Designing a minibinder against a CENP-V/GFA domain protein

The target, a CENP-V/GFA domain-containing protein from Hyphomicrobiales: MAEQVHRGRCACGAVTYEVAGPLRPVSICHCDTCRRQAGHQLAATNAALAALTIQGEDNLAEWQATPDAVRRFCRNCGSPLFWQRVGGSTVAIMAGSLDRPTGLSVSHHIFVAEKGDYYEIADGLPQHPHWPPR

The starting 93-residue minibinder: GKEKEKERLEKRLKKELRRYIKRLEKAAKNYHEARKQGKSKKEIRRAKRRMERAENKFLNAMSKASPYIRDKEFMFMMQQMREDIMLEYARND

Predicted structure:
């Protein structure tokens, strides 16, 4: 089948991107770091890094939370966009930065043990207190 | 104390996860090489099964370690290393 091209951007438009499919179903992380960086919960898909093309890359800021991983976000509006392992060949893409329609669905929630206390997850999807079992 | 014990356990589990991901990478490379060198169907199938077993062991270890690893960035790194390995070595392209 022909691969779909997905498009996305930060909130202000200073960073835009295209990514040639396929993208995996969206997972939602509720861990403390993801909750704080994304402002609630972090929804991510994943793609081959070579399939991602970015415009306005000069407007990306990076946070290297560990020696091995970087989180990239728009320096102008603060939108989180990517999570990457240093030297890796894949990239996690913030699902909220994708233009609609995405064709994606959430598959499950991870690290729910650290979820914000101000809401309930009511979508009926699997909830894992930690990393999911196989 | 209890905090010191938690730190020792977490450090040990991280070290174990690094060993599992390294074994997966080796098994994935072996599978890749078998296909690239045109080994027999039997040899390629055996290499694939070894890679799948290594992946299953890694994933089980991730699940078992997860309640005790507070450093979630490490968990994301391990998962992405698996994604990288599978993209680089397990694809049929």
């Amino acid at each position: 089948m022909a691969e779909q091209v997905h498009r996305g951007r930060c909130a202000c438009g200073a960073v835009t991107y295209e990514v040639a499919g396929p993208l995996r179903p969206v997972s939602i992380c509720h861990c403390d770091t993801c909750r704080r960086q994304a402002g609630h919960q972090l929804a991510a898909t994943n793609a081959a890094l070579a399939a991602l093309t970015i415009q306005g890359e000069d407007n990306l800021a990076e946070w290297q939370a560990t020696p091995d991983a970087v989180r990239r976000f728009c320096r102008n509006c603060g939108s989180p966009l990517f999570w990457q392992r240093v030297g890796g060949s894949t990239v996690a893409i913030m699902a909220g930065s994708l233009d609609r329609p995405t064709g994606l669905s959430v598959s499950h929630h991870i690290f729910v043990a650290e979820k914000g206390d101000y809401y309930e997850i009511a979508d009926g999807l699997p909830q894992h207190p930690h990393w999911p079992p196989r | 104390g209890k905090e010191k014990e938690k730190e020792r356990l977490e450090k040990r589990l991280k070290k174990e996860l690094r060993r599992y991901i390294k074994r997966l990478e080796k098994a994935a490379k072996n599978y890749h090489e078998a296909r690239k060198q045109g080994k027999s169907k039997k040899e390629i199938r055996r290499a694939k099964r070894r890679m799948e077993r290594a992946e299953n062991k890694f994933l089980n270890a991730m699940s078992k370690a997860s309640p005790y690893i507070r450093d979630k960035e490490f968990m994301f790194m391990m998962q992405q290393m698996r994604e990288d390995i599978m993209l680089e070595y397990a694809r049929n392209d």

The binder's second helix lies along target loop residues H130 to R134. Its third helix runs from target C31 and F111, across W83 and R85, to S89 and T90. All structures and effects here come from computer prediction, not measurement. Substituted positions are always the binder's, and each step is built on and compared with the best design so far.

Problem: Q80 hydrogen-bonds to target N46 and T90, and E83 touches T90. What follows from Q to E at position 80 and E to R at 83?

Solution: Computed binding goes down. E80 loses the bond to target N46, and R83 sits near target R24. The missing amide donor and repulsion between arginines may both contribute.

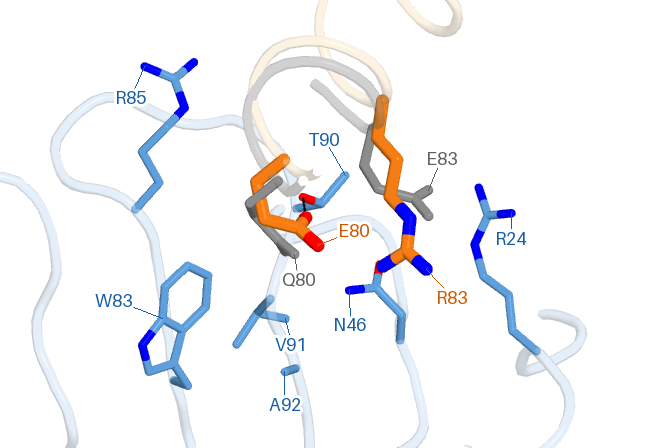
Q80E and E83R near target R24, N46 and T90, with old side chains gray, new ones orange and target residues blue. Each close-up shows one of several predicted models, with close polar atoms joined by dashes; the discussion ignores those that don't recur across predictions.

Problem: E73 pairs with target R71 and hydrogen-bonds to W83, while F76 nestles among target C29, C31, C34, W83, F111 and W131. What about E to Y at position 73 and F to H at 76?

Solution: The variant is predicted to bind far worse, with no reliable placement. Losing the salt bridge could matter, but the substitutions cannot be separated.

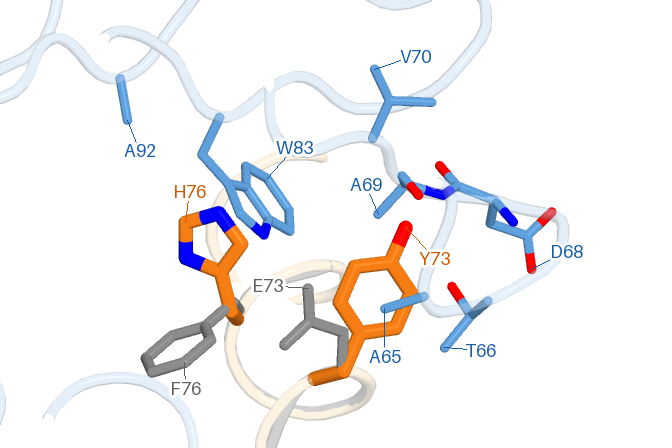
F76H and E73Y overlaid on the earlier pose, near target T66, D68 and W83.

Problem: N56 touches target R134, P67 target H130, F76 the target's cysteines and aromatics, and M77 target D68 and R85. How do N to G at position 56, P to M at 67, F to Y at 76 and M to F at 77 fare?

Solution: They are predicted to be strongly deleterious. No dependable complex emerges, though larger rings at 76 and 77 might crowd the interface.

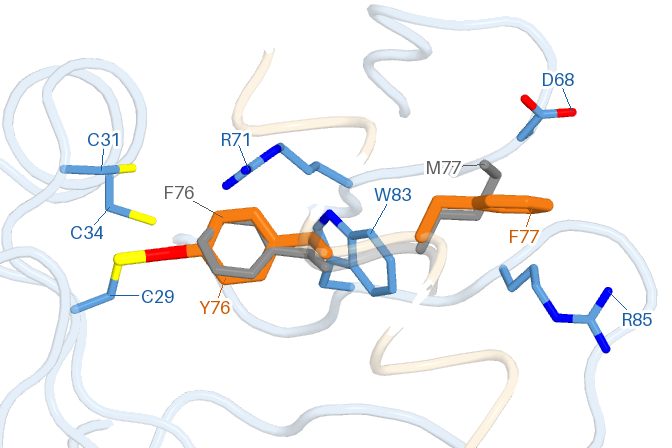
F76Y and M77F near target C29, C34, W83 and R85.

Problem: M75 rests against target F111 and W131, and M81 against target R85. What happens with M to Y at position 75 and M to D at 81?

Solution: Computed binding drops sharply, and the binder's placement becomes uncertain. A rigid tyrosine may fit the aromatic patch less easily than flexible methionine.

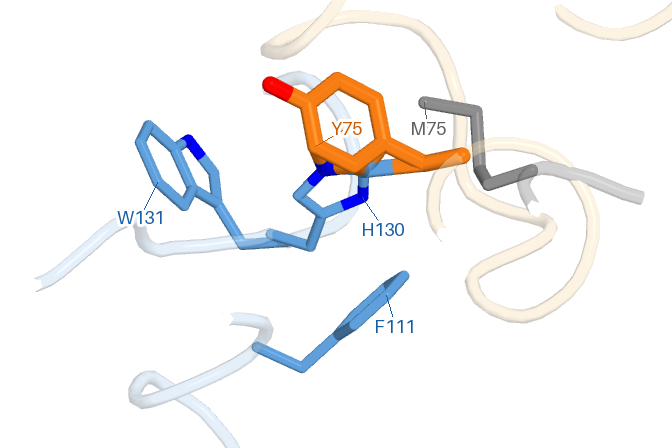
M75Y beside target F111, H130 and W131.

Problem: S66 hydrogen-bonds to the target W131 backbone, F76 and M77 flank target W83 and R85, and D84 pairs with R85 while bonding to target S89 and T90. What of S to M at position 66, F to W at 76, M to H at 77 and D to G at 84?

Solution: This is computed to be very unfavorable. No trustworthy structure shows why, but methionine and glycine cannot make the old side-chain hydrogen bonds.

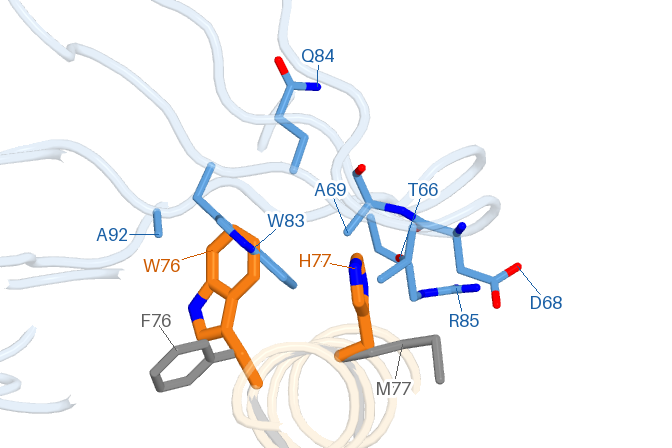
F76W and M77H overlaid on the earlier pose, near target D68, W83 and R85.

Problem: M81 touches target R85, and L87 lies on target A48, S89 and T90. What do M to A at position 81 and L to N at 87 do?

Solution: The design is predicted to bind worse. A81 still reaches target R85, while N87 hydrogen-bonds to target S89 but leaves A48. The new bond may not repay the lost nonpolar contact.

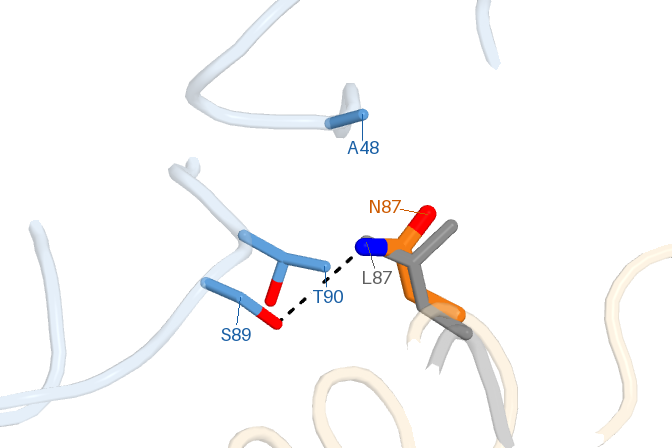
L87N beside target A48, S89 and T90.

Problem: L59 touches target R134, S66 bonds to target W131, Q80 bonds to target N46 and T90, and L87 covers target A48. What comes of L to G at position 59, S to Y at 66, Q to N at 80 and L to M at 87?

Solution: Computed binding falls steeply, leaving no credible arrangement. Glycine may loosen the helix, and the shorter asparagine may miss glutamine's partners.

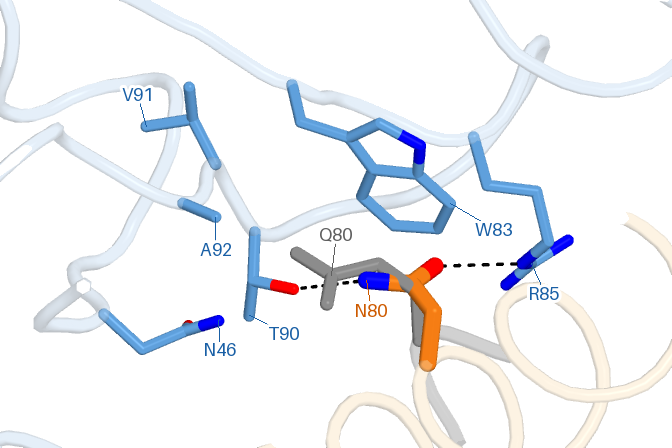
Q80N near target N46, W83 and T90.

Problem: N56 touches target R134, E73 pairs with target R71, F76 meets the target's cysteines, and E88 bonds to target S89. What about N to M at position 56, E to H at 73, F to E at 76 and E to A at 88?

Solution: The set is predicted to be highly deleterious, and the model cannot settle on a complex. Burying a charge at 76 and removing one at 73 are plausible costs.

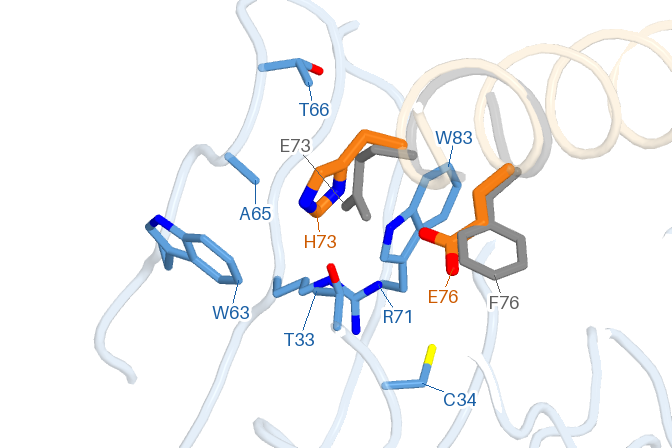
F76E and E73H overlaid on the earlier pose, near target C34, R71 and W83.

Problem: Q79 lies against target W131, and L87 against target A48, S89 and T90. How do Q to E at position 79 and L to Q at 87 fare?

Solution: Computed binding goes far down. E79 keeps its contact, but Q87 only grazes target A48, and binder N56 leaves target R134. Lost leucine packing and a charge beside tryptophan could both hurt.

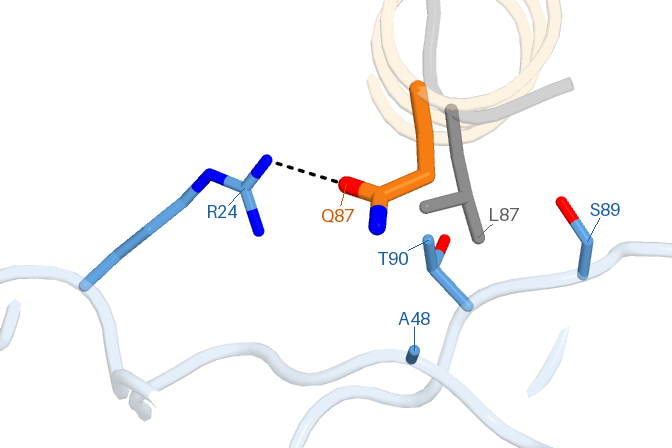
L87Q near target A48, S89 and T90.

Problem: K72 pairs with target E114, E73 pairs with target R71, M77 touches target D68 and R85, and E83 touches target T90. What follows from K to E at position 72, E to D at 73, M to R at 77 and E to D at 83?

Solution: The variant is predicted to bind much worse and has no reliable placement. E72 would presumably repel target E114, and R77 might repel target R85.

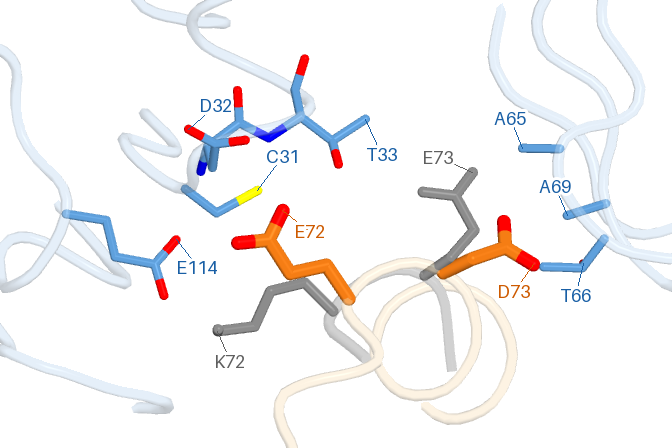
E73D and K72E overlaid on the earlier pose, near target C31, T66 and E114.

Problem: F76 sits among the target's cysteines and aromatics, and E88 hydrogen-bonds to target S89. What do F to H at position 76 and E to D at 88 do?

Solution: Computed binding goes up, and this becomes the best design so far. H76 keeps target C29, C34 and W83 but gives up C31, F111 and W131, while D88 retains the bond to S89. These contacts do not explain the gain. Histidine is evidently tolerated, which casts suspicion on Y73 in their earlier pairing.

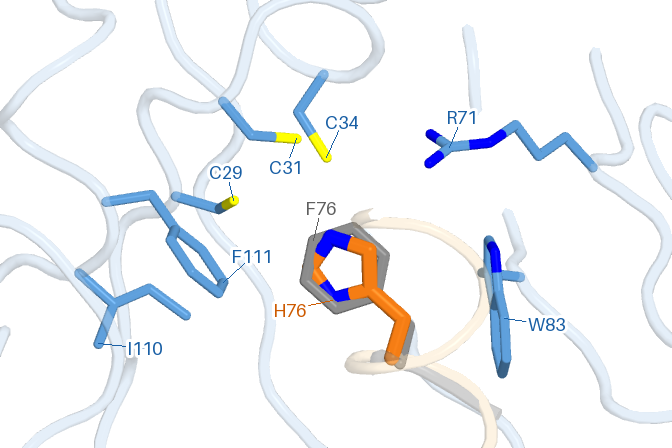
F76H among target C29, C31, C34, W83 and F111.

Problem: P67 touches target H130, E83 now pairs with target R24, D84 pairs with target R85, and R91 has no steady partner. What of P to A at position 67, E to Q at 83, D to N at 84 and R to Y at 91?

Solution: This is computed to be strongly unfavorable, with no dependable complex. Neutral amides cannot form the salt bridges to the target's arginines, a likely cost.

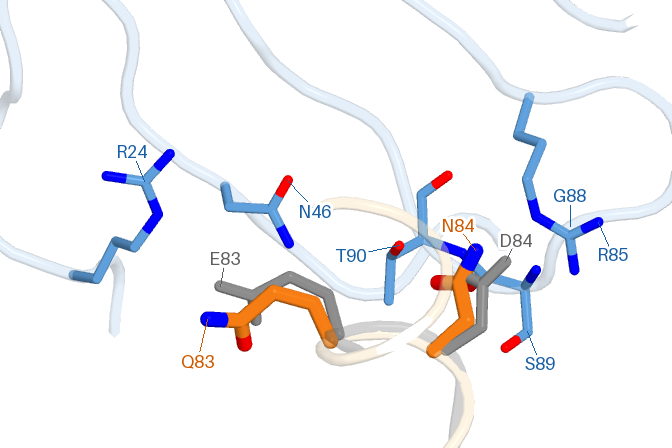
D84N and E83Q overlaid on the earlier pose, near target R24, R85 and T90.

Problem: N56 hydrogen-bonds to target R134, S63 grazes target W131 to P133, M77 touches target D68 and R85, and E83 pairs with target R24. What about N to D at position 56, S to E at 63, M to S at 77 and E to T at 83?

Solution: The design is predicted to bind worse. D56 gains a salt bridge to target R134 and E63 meets P133, but S77 hardly reaches the target and T83 loses R24. The losses seem to outweigh the gains.

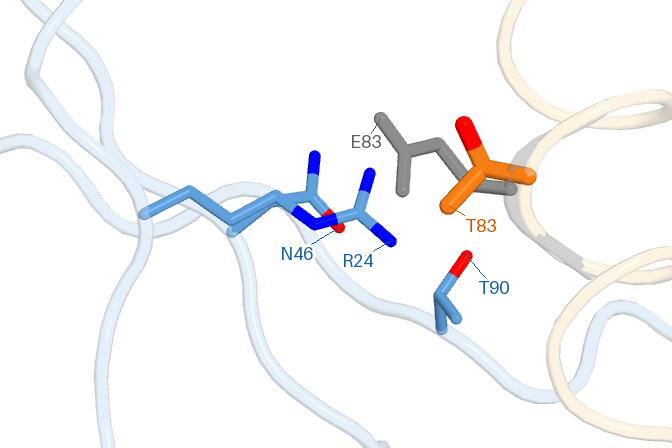
E83T near target R24, N46 and T90.

Problem: K2 has no steady partner, N56 and L59 meet target R134, and Q79 touches target W131. What happens with K to L at position 2, N to D at 56, L to M at 59 and Q to N at 79?

Solution: The step is predicted to be beneficial, and its substitutions carry forward. D56 pairs with target R134, M59 and N79 keep their predecessors' partners, and L2 makes no lasting contact. The salt bridge plausibly helps, though it is never tested alone and did not rescue the previous step.

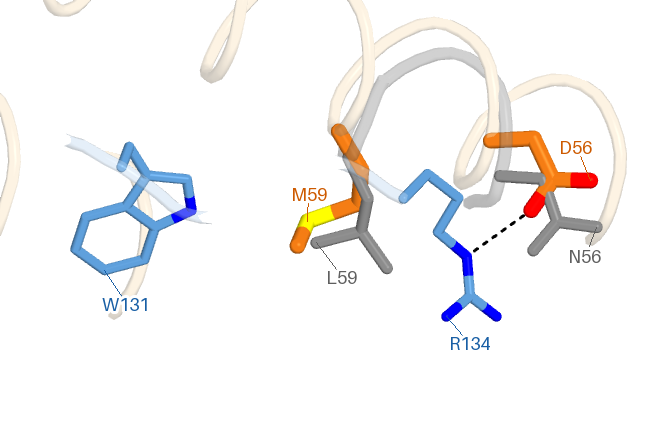
L59M and N56D beside target W131 and R134.

Problem: M62, S63 and P67 touch target W131, P133 and H130 respectively, and D88 bonds to target S89. How do M to L at position 62, S to W at 63, P to L at 67 and D to Y at 88 fare?

Solution: Computed binding drops heavily, and no convincing pose remains. Bulkier side chains may crowd the target loop.

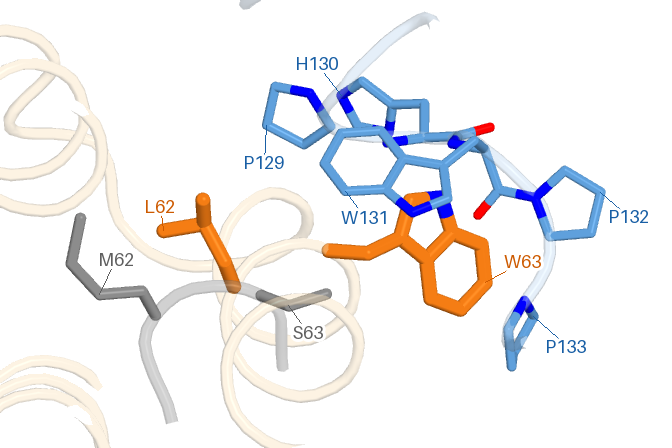
S63W and M62L along target P129 to P133.

Problem: S63 touches target P133, Q80 bonds to target N46 and T90, L87 covers target A48, and D88 bonds to target S89. What comes of S to T at position 63, Q to E at 80, L to I at 87 and D to E at 88?

Solution: The variant is predicted to bind far worse. T63 gains a bond to the target P132 backbone, but E80 loses target N46, I87 only brushes T90 and E88 has no steady partner. Binder D84 also loses its side-chain bond to target T90, suggesting a disturbed polar network.

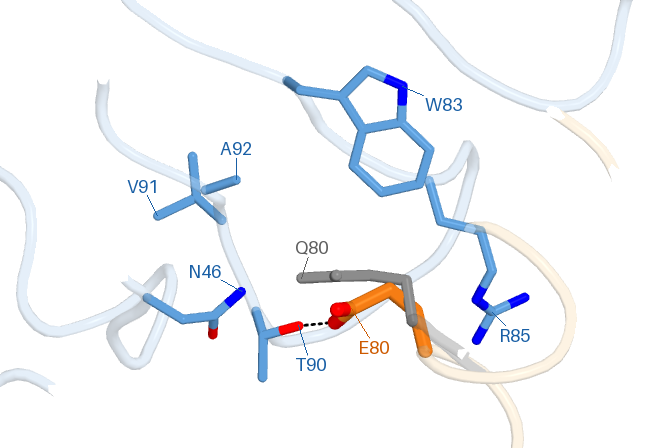
Q80E near target N46, R85 and T90.

The best design overall carries K2L, N56D, L59M, F76H, Q79N and E88D. It is predicted to bind better than the start, with a confidently modelled interface: GLEKEKERLEKRLKKELRRYIKRLEKAAKNYHEARKQGKSKKEIRRAKRRMERAEDKFMNAMSKASPYIRDKEFMHMMNQMREDIMLDYARND

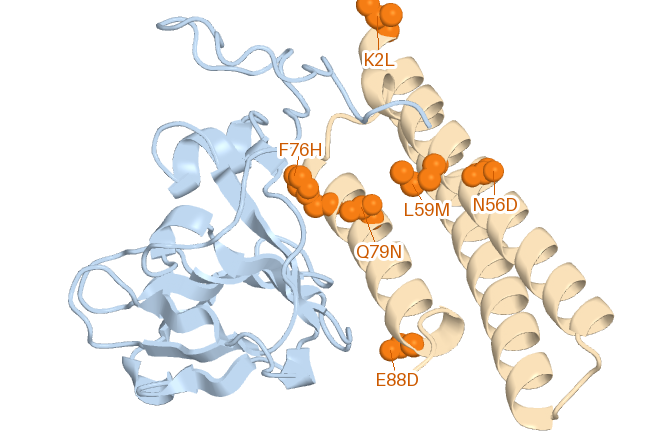
The final complex, target pale blue and binder pale orange, with changed side chains as orange spheres.

The predictions favor complementary charges: acids at binder positions 56, 73, 83 and 84 facing target R134, R71, R24 and R85, and lysine at 72 facing target E114. They favor glutamine at 80 for target N46 and T90, serine at 66 for the W131 backbone, and aspartate at 88 for S89. For packing, they favor methionines at 62 and 75 against target W131, methionine at 77 against R85, a compact ring such as histidine at 76, and leucine at 87, where every replacement accompanied a decline.

They disfavor like charges facing each other, removal of the acids, glutamate at 80, a larger or charged residue at 76, and added bulk along the target's H130 to R134 loop. Because every step combines substitutions, these preferences for individual positions remain inferences.